# Reading a nanobody interface on WD repeat domain 61

The starting design is a 113-residue nanobody that sits against a patch of beta strands and an adjoining loop on WD repeat domain 61, from Bilateria.

Target, possibly one domain of the protein: MDVKLRQHANLIGTLSGHGSWVLSVDCSPDNTHFVSCSSDKTVKVWEIASKECIHTFNEHLDQVWCAKYNHNGSKVVSVSDDRTINIYDCPT

Starting nanobody: QVQLQESGGGLVQPGGSLRLSCAASGTTFSDFIVGWYRQAPGKERELVASIVDGRYTLYAESVEGRFTISRDNVKNTLYLQMNSLKPEDTAMYYCRDFEYDSWGQGTQVTVSS

A model of the two together, with the target as the first chain:
């Protein structure tokens, strides 16, 4: 039987800006950014250090329930109730 | 890079069934998004079915309840089981792993009335 120490996490910030429910988030592979997607039909990219939204994608016609980085962070895909998948090139 | 090879297409009568396979080589299918698209003559490619984050499935309204996407990570293969086929399902079918910028050559499904 193994005993493992729990890792402790602390809140470092709260980021606001979506106009409705946030449905999914994903961190970039280098841990500098994350994407979020929402019932407000948008995908937002956030810079973790500054806690600012640096880009908003407004391309979907219905709520966006998944947004995710690819392996190396060069792309984001999003999936929506509009039955489409969008692929974005990530801004550096 | 991944190479994708679709197979299992053919000619089938309305109401029939086919199972499409997509074998991946060079790397394994990702847990990002994998899926099947189709392109009928004179139409744009449309998403038919996908597995998102390795576990959630999404289907086009026109195929929901008739098609089933699945994957076998041991065989590194993506499947599309197509039941109750209709003439409207006639198309070239392609698989895709959204982690990579490649498509396979496709497999033709023809449903003749």
């Amino acid at each position: 039987m193994d005993v493992k120490l729990r890792q402790h996490a602390n809140l470092i910030g709260t980021l606001s800006g979506h106009g409705s429910w946030v449905l999914s988030v994903d961190c970039s592979p280098d841990n500098t950014h994350f994407v979020s997607c929402s019932s407000d039909k948008t995908v937002k990219v956030w810079e973790i250090a500054s806690k600012e939204c640096i880009h908003t994608f407004n391309e979907h016609l219905d709520q966006v329930w998944c947004a995710k980085y690819n392996h190396n962070g060069s792309k984001v895909v999003s999936v929506s109730d509009d039955r489409t998948i969008n692929i974005y090139d990530c801004p550096t | 890079q991944v190479q994708l090879q679709e197979s299992g297409g053919g000619l089938v009568q309305p109401g029939g069934s086919l199972r499409l396979s997509c074998a991946a080589s060079g790397t394994t299918f990702s847990d990002f998004i994998v899926g099947w698209y189709r392109q009928a003559p004179g139409k744009e490619r449309e998403l038919v079915a996908s597995i998102v984050d390795g576990r959630y499935t999404l289907y086009a309204e026109s195929v929901e309840g008739r098609f089933t996407i699945s994957r076998d990570n041991v065989k590194n293969t993506l499947y599309l089981q197509m039941n109750s086929l209709k003439p409207e399902d006639t198309a070239m079918y392609y698989c895709r792993d959204f982690e990579y910028d490649s498509w396979g050559q496709g497999t033709q499904v023809t449903v003749s009335s």

Numbering runs sequentially along each chain, not by an antibody scheme. All structures and binding outcomes here are computed; none is measured.

The binder's Phe32, Ile33, Leu47, Val52 and Phe98 cover a hydrophobic patch formed by the target's Val77, Val79, Ile85 and Ile87. Around it, the binder's Asp53, Glu64 and Asp101 form salt bridges with the target's Lys68, Arg83 and Lys75, respectively. Each variant is compared with the working design, the best so far.

## Tyrosine in place of Phe98

Q: The binder's Phe98, in CDR3, rests on the target's Ile87. What does tyrosine here do to binding?

A: It leaves predicted binding about unchanged and is not kept. Tyrosine also rests on Ile87, suggesting that the added hydroxyl matters little.

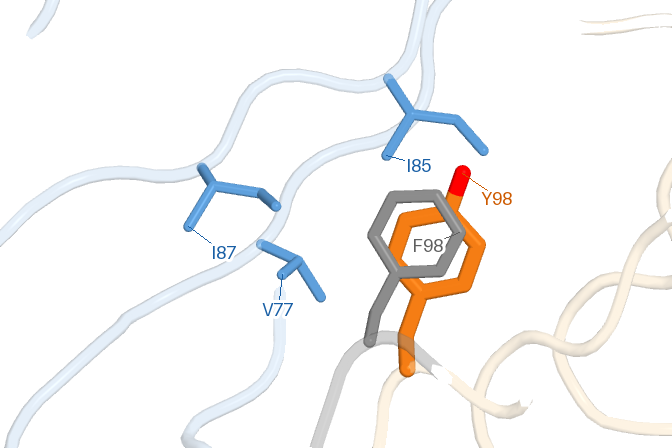
Tyrosine in place of Phe98 near the target's Val77, Ile85 and Ile87, with the old side chain gray, the new one orange and target residues blue. Only one of the repeated predictions is pictured each time, with dashes for its possible hydrogen bonds; a bond that most other predictions lack is treated as absent in the text.

## Isoleucine in place of Ser50

Q: The binder's Ser50, in CDR2, grazes the target's Ile85. What does isoleucine do to the interaction?

A: Nothing notable; the modelled interaction holds, and serine stays. Ile50 meets Ile85 while the binder's Ile33 loses it, so one contact may simply replace another.

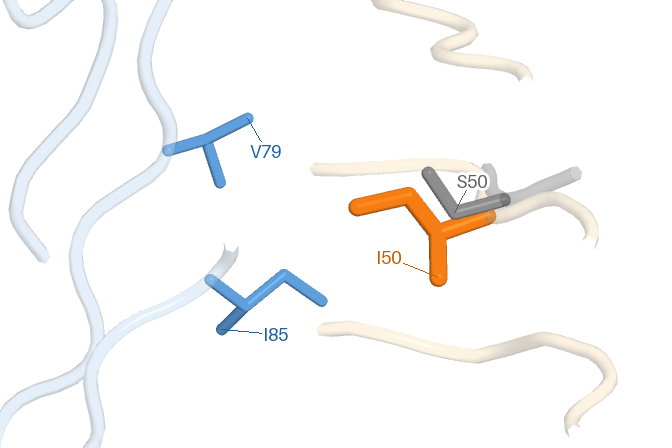
Isoleucine in place of Ser50, with the target's Val79 and Ile85.

## Tyrosine in place of Asp31

Q: The binder's Asp31, in CDR1, brushes the target's Lys68. Does tyrosine damage binding?

A: It doesn't; predicted binding is stable, and aspartate stays. Tyrosine also only brushes Lys68, so the ring seems to find little to grip.

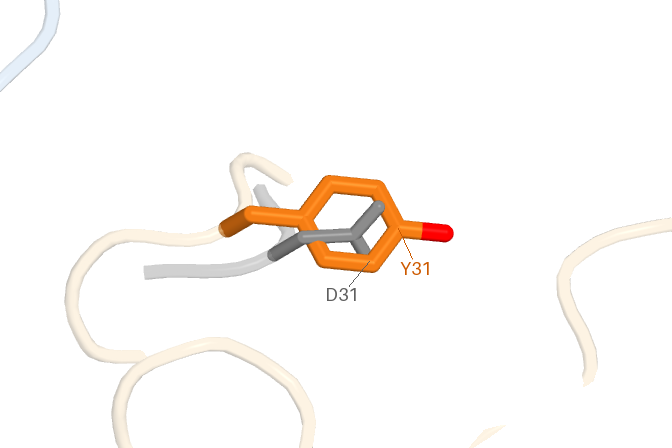
Tyrosine in place of Asp31, with no target residue close enough to draw.

## Leucine in place of Phe32

Q: The binder's Phe32, in CDR1, contacts the target's Lys68, Tyr69, Asn70 and Val77. Is leucine likely to make the binder stickier?

A: No, predicted stickiness is about unchanged, and phenylalanine stays. Leucine gives up Tyr69, and the binder's Asp101 loses its salt bridge. The remaining nonpolar contact apparently suffices.

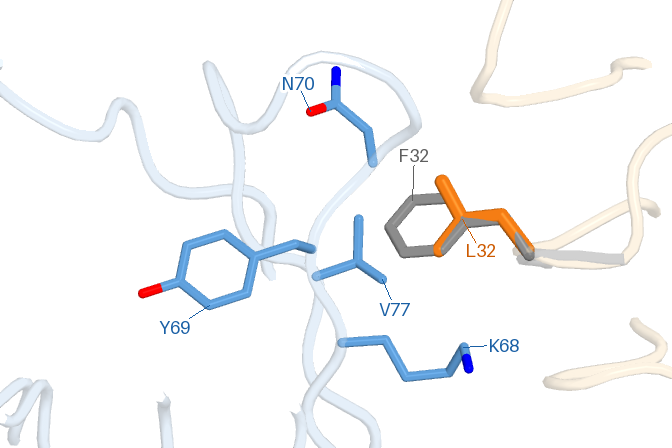
Leucine in place of Phe32, with the target's Lys68, Tyr69, Asn70 and Val77.

## Glutamate in place of Leu58

Q: The binder's Leu58, in CDR2, lightly touches the target's Val79. What happens to binding with glutamate here?

A: Predicted binding deteriorates, so leucine stays. The variant cannot be placed reliably on the target. A charge beside the hydrophobic patch may be costly to shield from water.

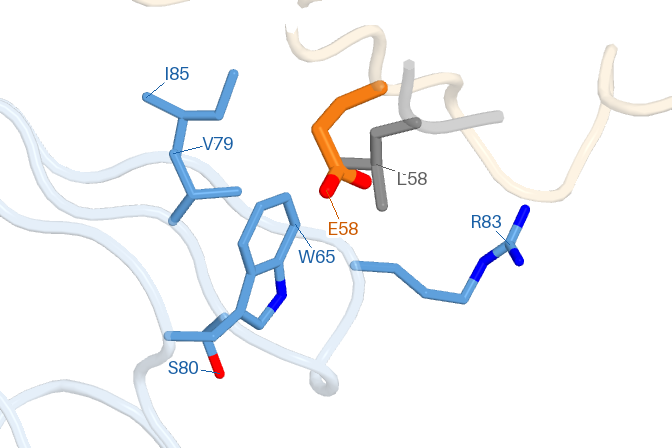
Glutamate in place of Leu58, with the target's Trp65, Val79, Arg83 and Ile85.

## Leucine in place of Ile33

Q: The binder's Ile33, in CDR1, lies against the target's Val77 and Ile85. What does leucine do to binding?

A: It enhances predicted binding, and this variant becomes the working design. Leu33 contacts Ile85 and Ile87. The binder's Phe32 gains the target's Lys75 and Val76, and its Val52 gains Val77. Branching farther from the backbone may let these neighbors settle more closely.

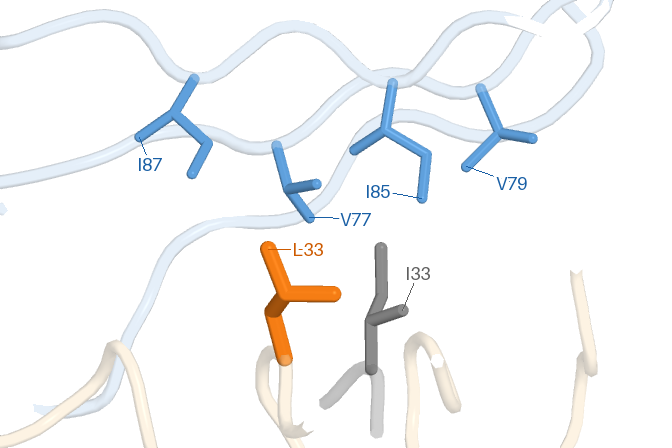
Leucine in place of Ile33, with the target's Val77, Val79, Ile85 and Ile87.

## Isoleucine in place of Phe32

Q: The binder's Phe32 now spans the target's Tyr69, Asn70, Lys75, Val76 and Val77. What does isoleucine do to the interaction?

A: It greatly loosens the predicted interaction and is dropped. No dependable pose emerges. Branching beside the backbone may fit poorly here, although the tolerated leucine was tested before position 33 changed.

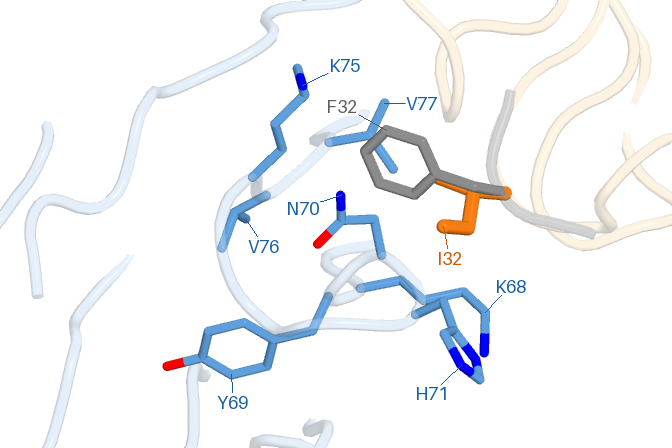
Isoleucine in place of Phe32, overlaid on the working design's pose, with the target's Tyr69, Asn70, Lys75, Val76 and Val77.

## Histidine in place of Glu99

Q: The binder's Glu99, in CDR3, touches the target's Asn70 and His71 and hydrogen-bonds to the His71 backbone. Does histidine damage binding?

A: It does; predicted binding suffers, so glutamate stays. His99 hydrogen-bonds to His71 through its own backbone but loses Asn70, while the binder's Phe32 leaves Tyr69, Asn70 and Lys75. Glutamate may help seat both binder loops.

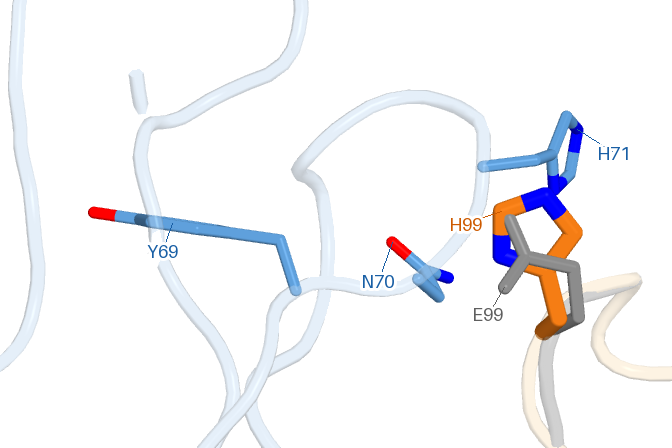
Histidine in place of Glu99, the old binder overlaid on the new pose, with the target's Tyr69, Asn70 and His71.

## Valine in place of Phe32

Q: The binder's Phe32 reaches from the target's Tyr69 and Asn70 across to Lys75, Val76 and Val77. Is valine likely to make the binder stickier?

A: No, it is predicted to be less sticky and is dropped. Valine touches only Lys68 and Asn70, and is probably too short to span the site. The contacts do not explain why isoleucine fares worse still.

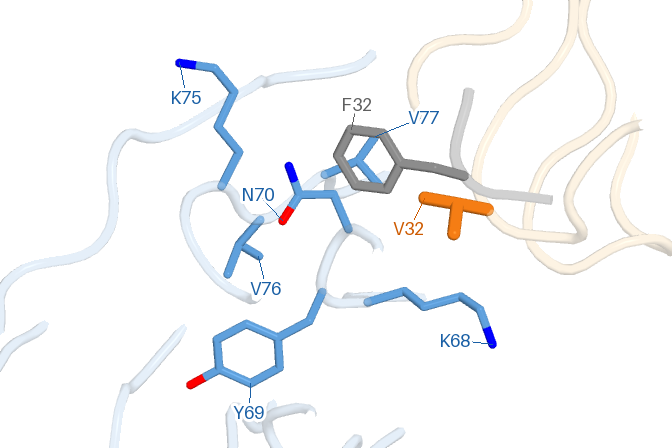
Valine in place of Phe32, with the target's Lys68, Tyr69, Asn70 and Val77.

## Leucine in place of Val52

Q: The binder's Val52, in CDR2, nestles against the target's Val77, Val79 and Ile85. What happens to binding with leucine here?

A: Modelled binding deteriorates, so valine stays. Leucine reaches Cys66 and Lys68 but loses Ile85, and the binder's Tyr56 leaves the target's Trp65. The extra length may disturb a snug fit.

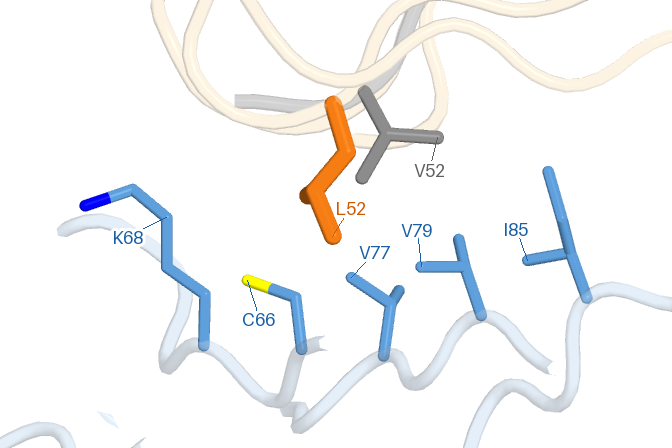
Leucine in place of Val52, with the target's Cys66, Lys68, Val77, Val79 and Ile85.

## Asparagine in place of Leu33

Q: The binder's Leu33 contacts the target's Ile85 and Ile87. What does asparagine do to binding?

A: It impairs predicted binding and is dropped. Asn33 touches only Val77. Though similar to leucine in shape, its polar amide probably suits these hydrocarbon side chains poorly.

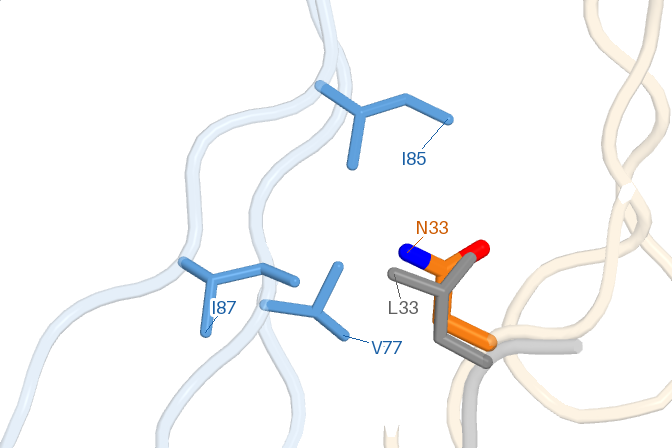
Asparagine in place of Leu33, with the target's Val77, Ile85 and Ile87.

## Glutamate in place of Phe32

Q: The binder's Phe32 lies against the target's Tyr69, Asn70, Lys75, Val76 and Val77. What does glutamate do to the interaction?

A: It sharply loosens the modelled interaction and is dropped. The variant has no trustworthy pose. Despite the nearby lysines, the site seems to need nonpolar bulk more than a complementary charge.

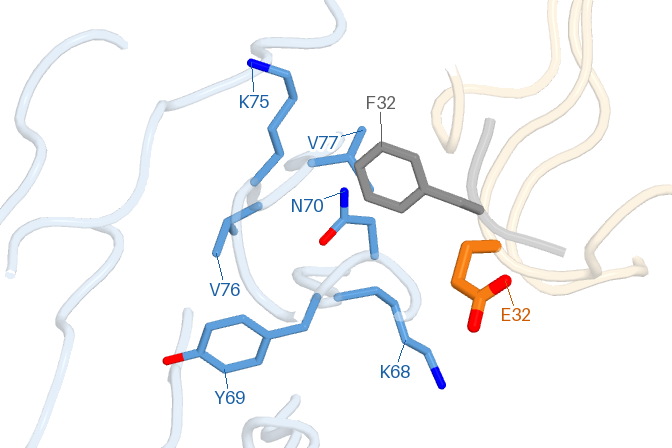
Glutamate in place of Phe32, with the target's Lys68, Tyr69, Lys75 and Val77.

## Tryptophan in place of Val52

Q: The binder's Val52 sits among the target's Val77, Val79 and Ile85. Does tryptophan damage binding?

A: It does; predicted binding suffers, and valine stays. Trp52 contacts Trp65, Cys66 and Val79, the binder shifts, and its Phe32 loses Tyr69, Asn70 and Lys75. The ring is probably too bulky for the original fit.

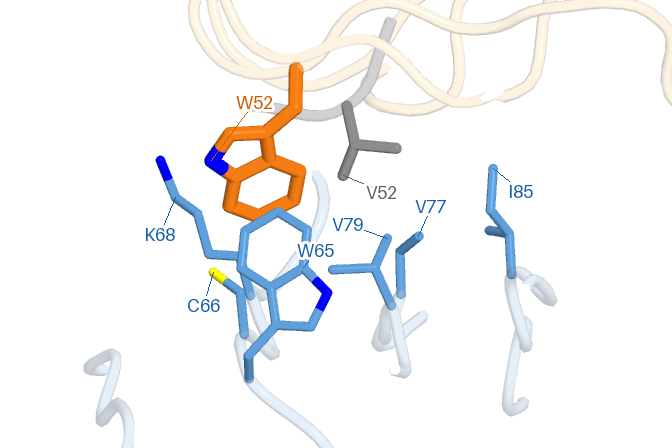
Tryptophan in place of Val52, with the target's Trp65, Cys66, Val77, Val79 and Ile85.

## Glycine in place of Asp53

Q: The binder's Asp53, in CDR2, touches the target's Lys68 and forms a salt bridge with it. Is glycine likely to make the binder stickier?

A: Yes, it is predicted to be much stickier, and this variant becomes the working design. Gly53 only skims Cys66 and Lys68, while the binder's Tyr56 gains the target's Val79. Glycine's small size and backbone freedom may let CDR2 settle, outweighing the lost salt bridge.

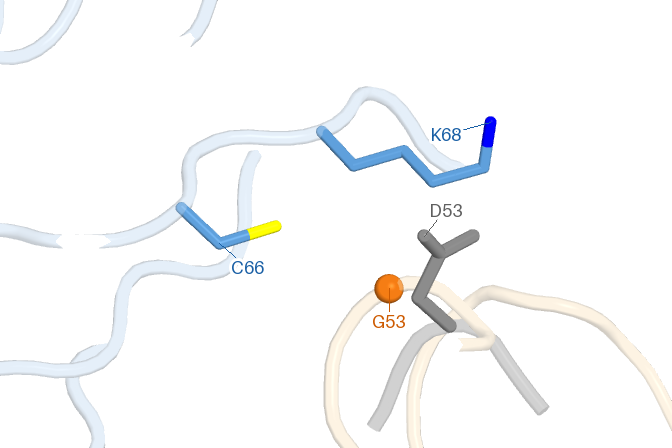
Glycine in place of Asp53, with the target's Cys66 and Lys68.

## Phenylalanine in place of Val52

Q: Now beside Gly53, the binder's Val52 still contacts the target's Val77, Val79 and Ile85. What happens to binding with phenylalanine here?

A: Predicted binding deteriorates severely, so valine stays. No convincing pose is found. Crowding is again plausible, though size alone cannot explain the milder loss with tryptophan, tested alongside Asp53.

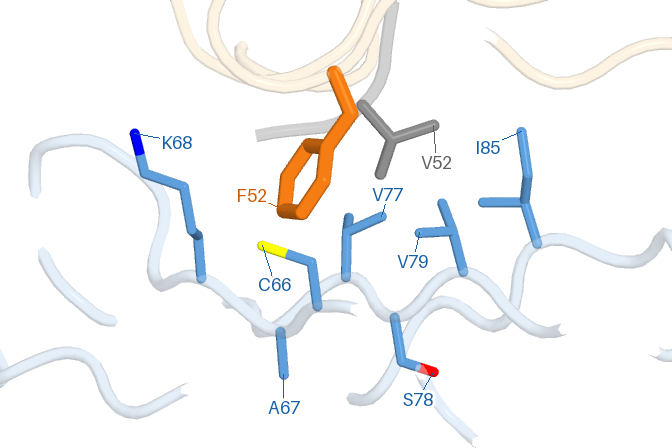
Phenylalanine in place of Val52, with the target's Cys66, Lys68, Val77, Val79 and Ile85.

## Tryptophan in place of Asp31

Q: The binder's Asp31 makes only glancing contact with the target's Lys68. What does tryptophan do to binding?

A: It strongly impairs predicted binding and is dropped. Trp31 finds no lasting contact, the binder shifts, and its Phe32 leaves the target's Tyr69, Asn70 and Lys75. Tyrosine is tolerated in the starting design, so either the larger ring or the intervening substitutions may account for the difference.

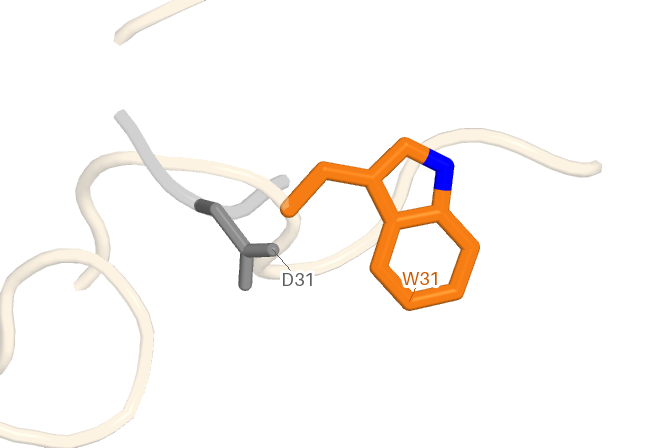
Tryptophan in place of Asp31, the old binder overlaid on the new pose, with no target residue close enough to draw.

## What this target wants from a binder

The best design carries leucine in place of Ile33 and glycine in place of Asp53. Its predicted binding is far better than the starting design's, with moderate confidence in the modelled interface.

Final nanobody: QVQLQESGGGLVQPGGSLRLSCAASGTTFSDFLVGWYRQAPGKERELVASIVGGRYTLYAESVEGRFTISRDNVKNTLYLQMNSLKPEDTAMYYCRDFEYDSWGQGTQVTVSS

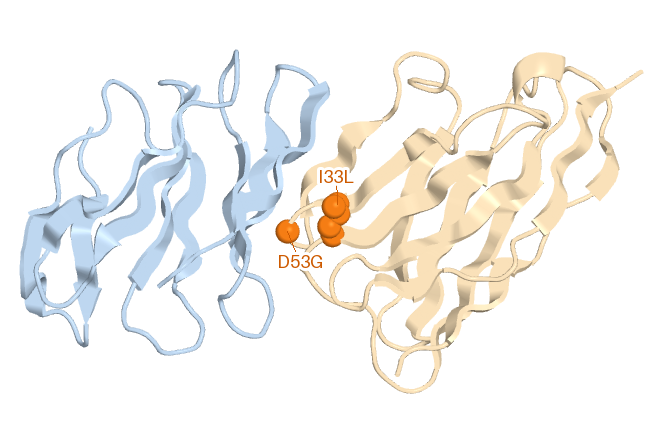
The final complex, with the target pale blue, the binder pale orange and side chains that differ from the start as orange spheres.

The predictions favor closely fitted nonpolar side chains over the target's Val77, Val79 and Ile85: phenylalanine at binder position 32, leucine at 33 and 58, and compact valine at 52. Glycine is favored at 53, near Tyr56, which lies against the target's Trp65, Cys66 and Val79.

At the rim, they favor keeping the binder's Glu99 against the target's Asn70 and His71. The binder's Glu61, Glu64 and Tyr59 backbone engage the target's Arg83, though no substitution tests them.

The predictions argue against glutamate at binder positions 32 and 58, isoleucine or valine at 32, asparagine at 33, larger side chains at 52, histidine at 99 and tryptophan at 31. Overall, they appear to reward a snug fit more than added bulk or the salt bridge to Lys68.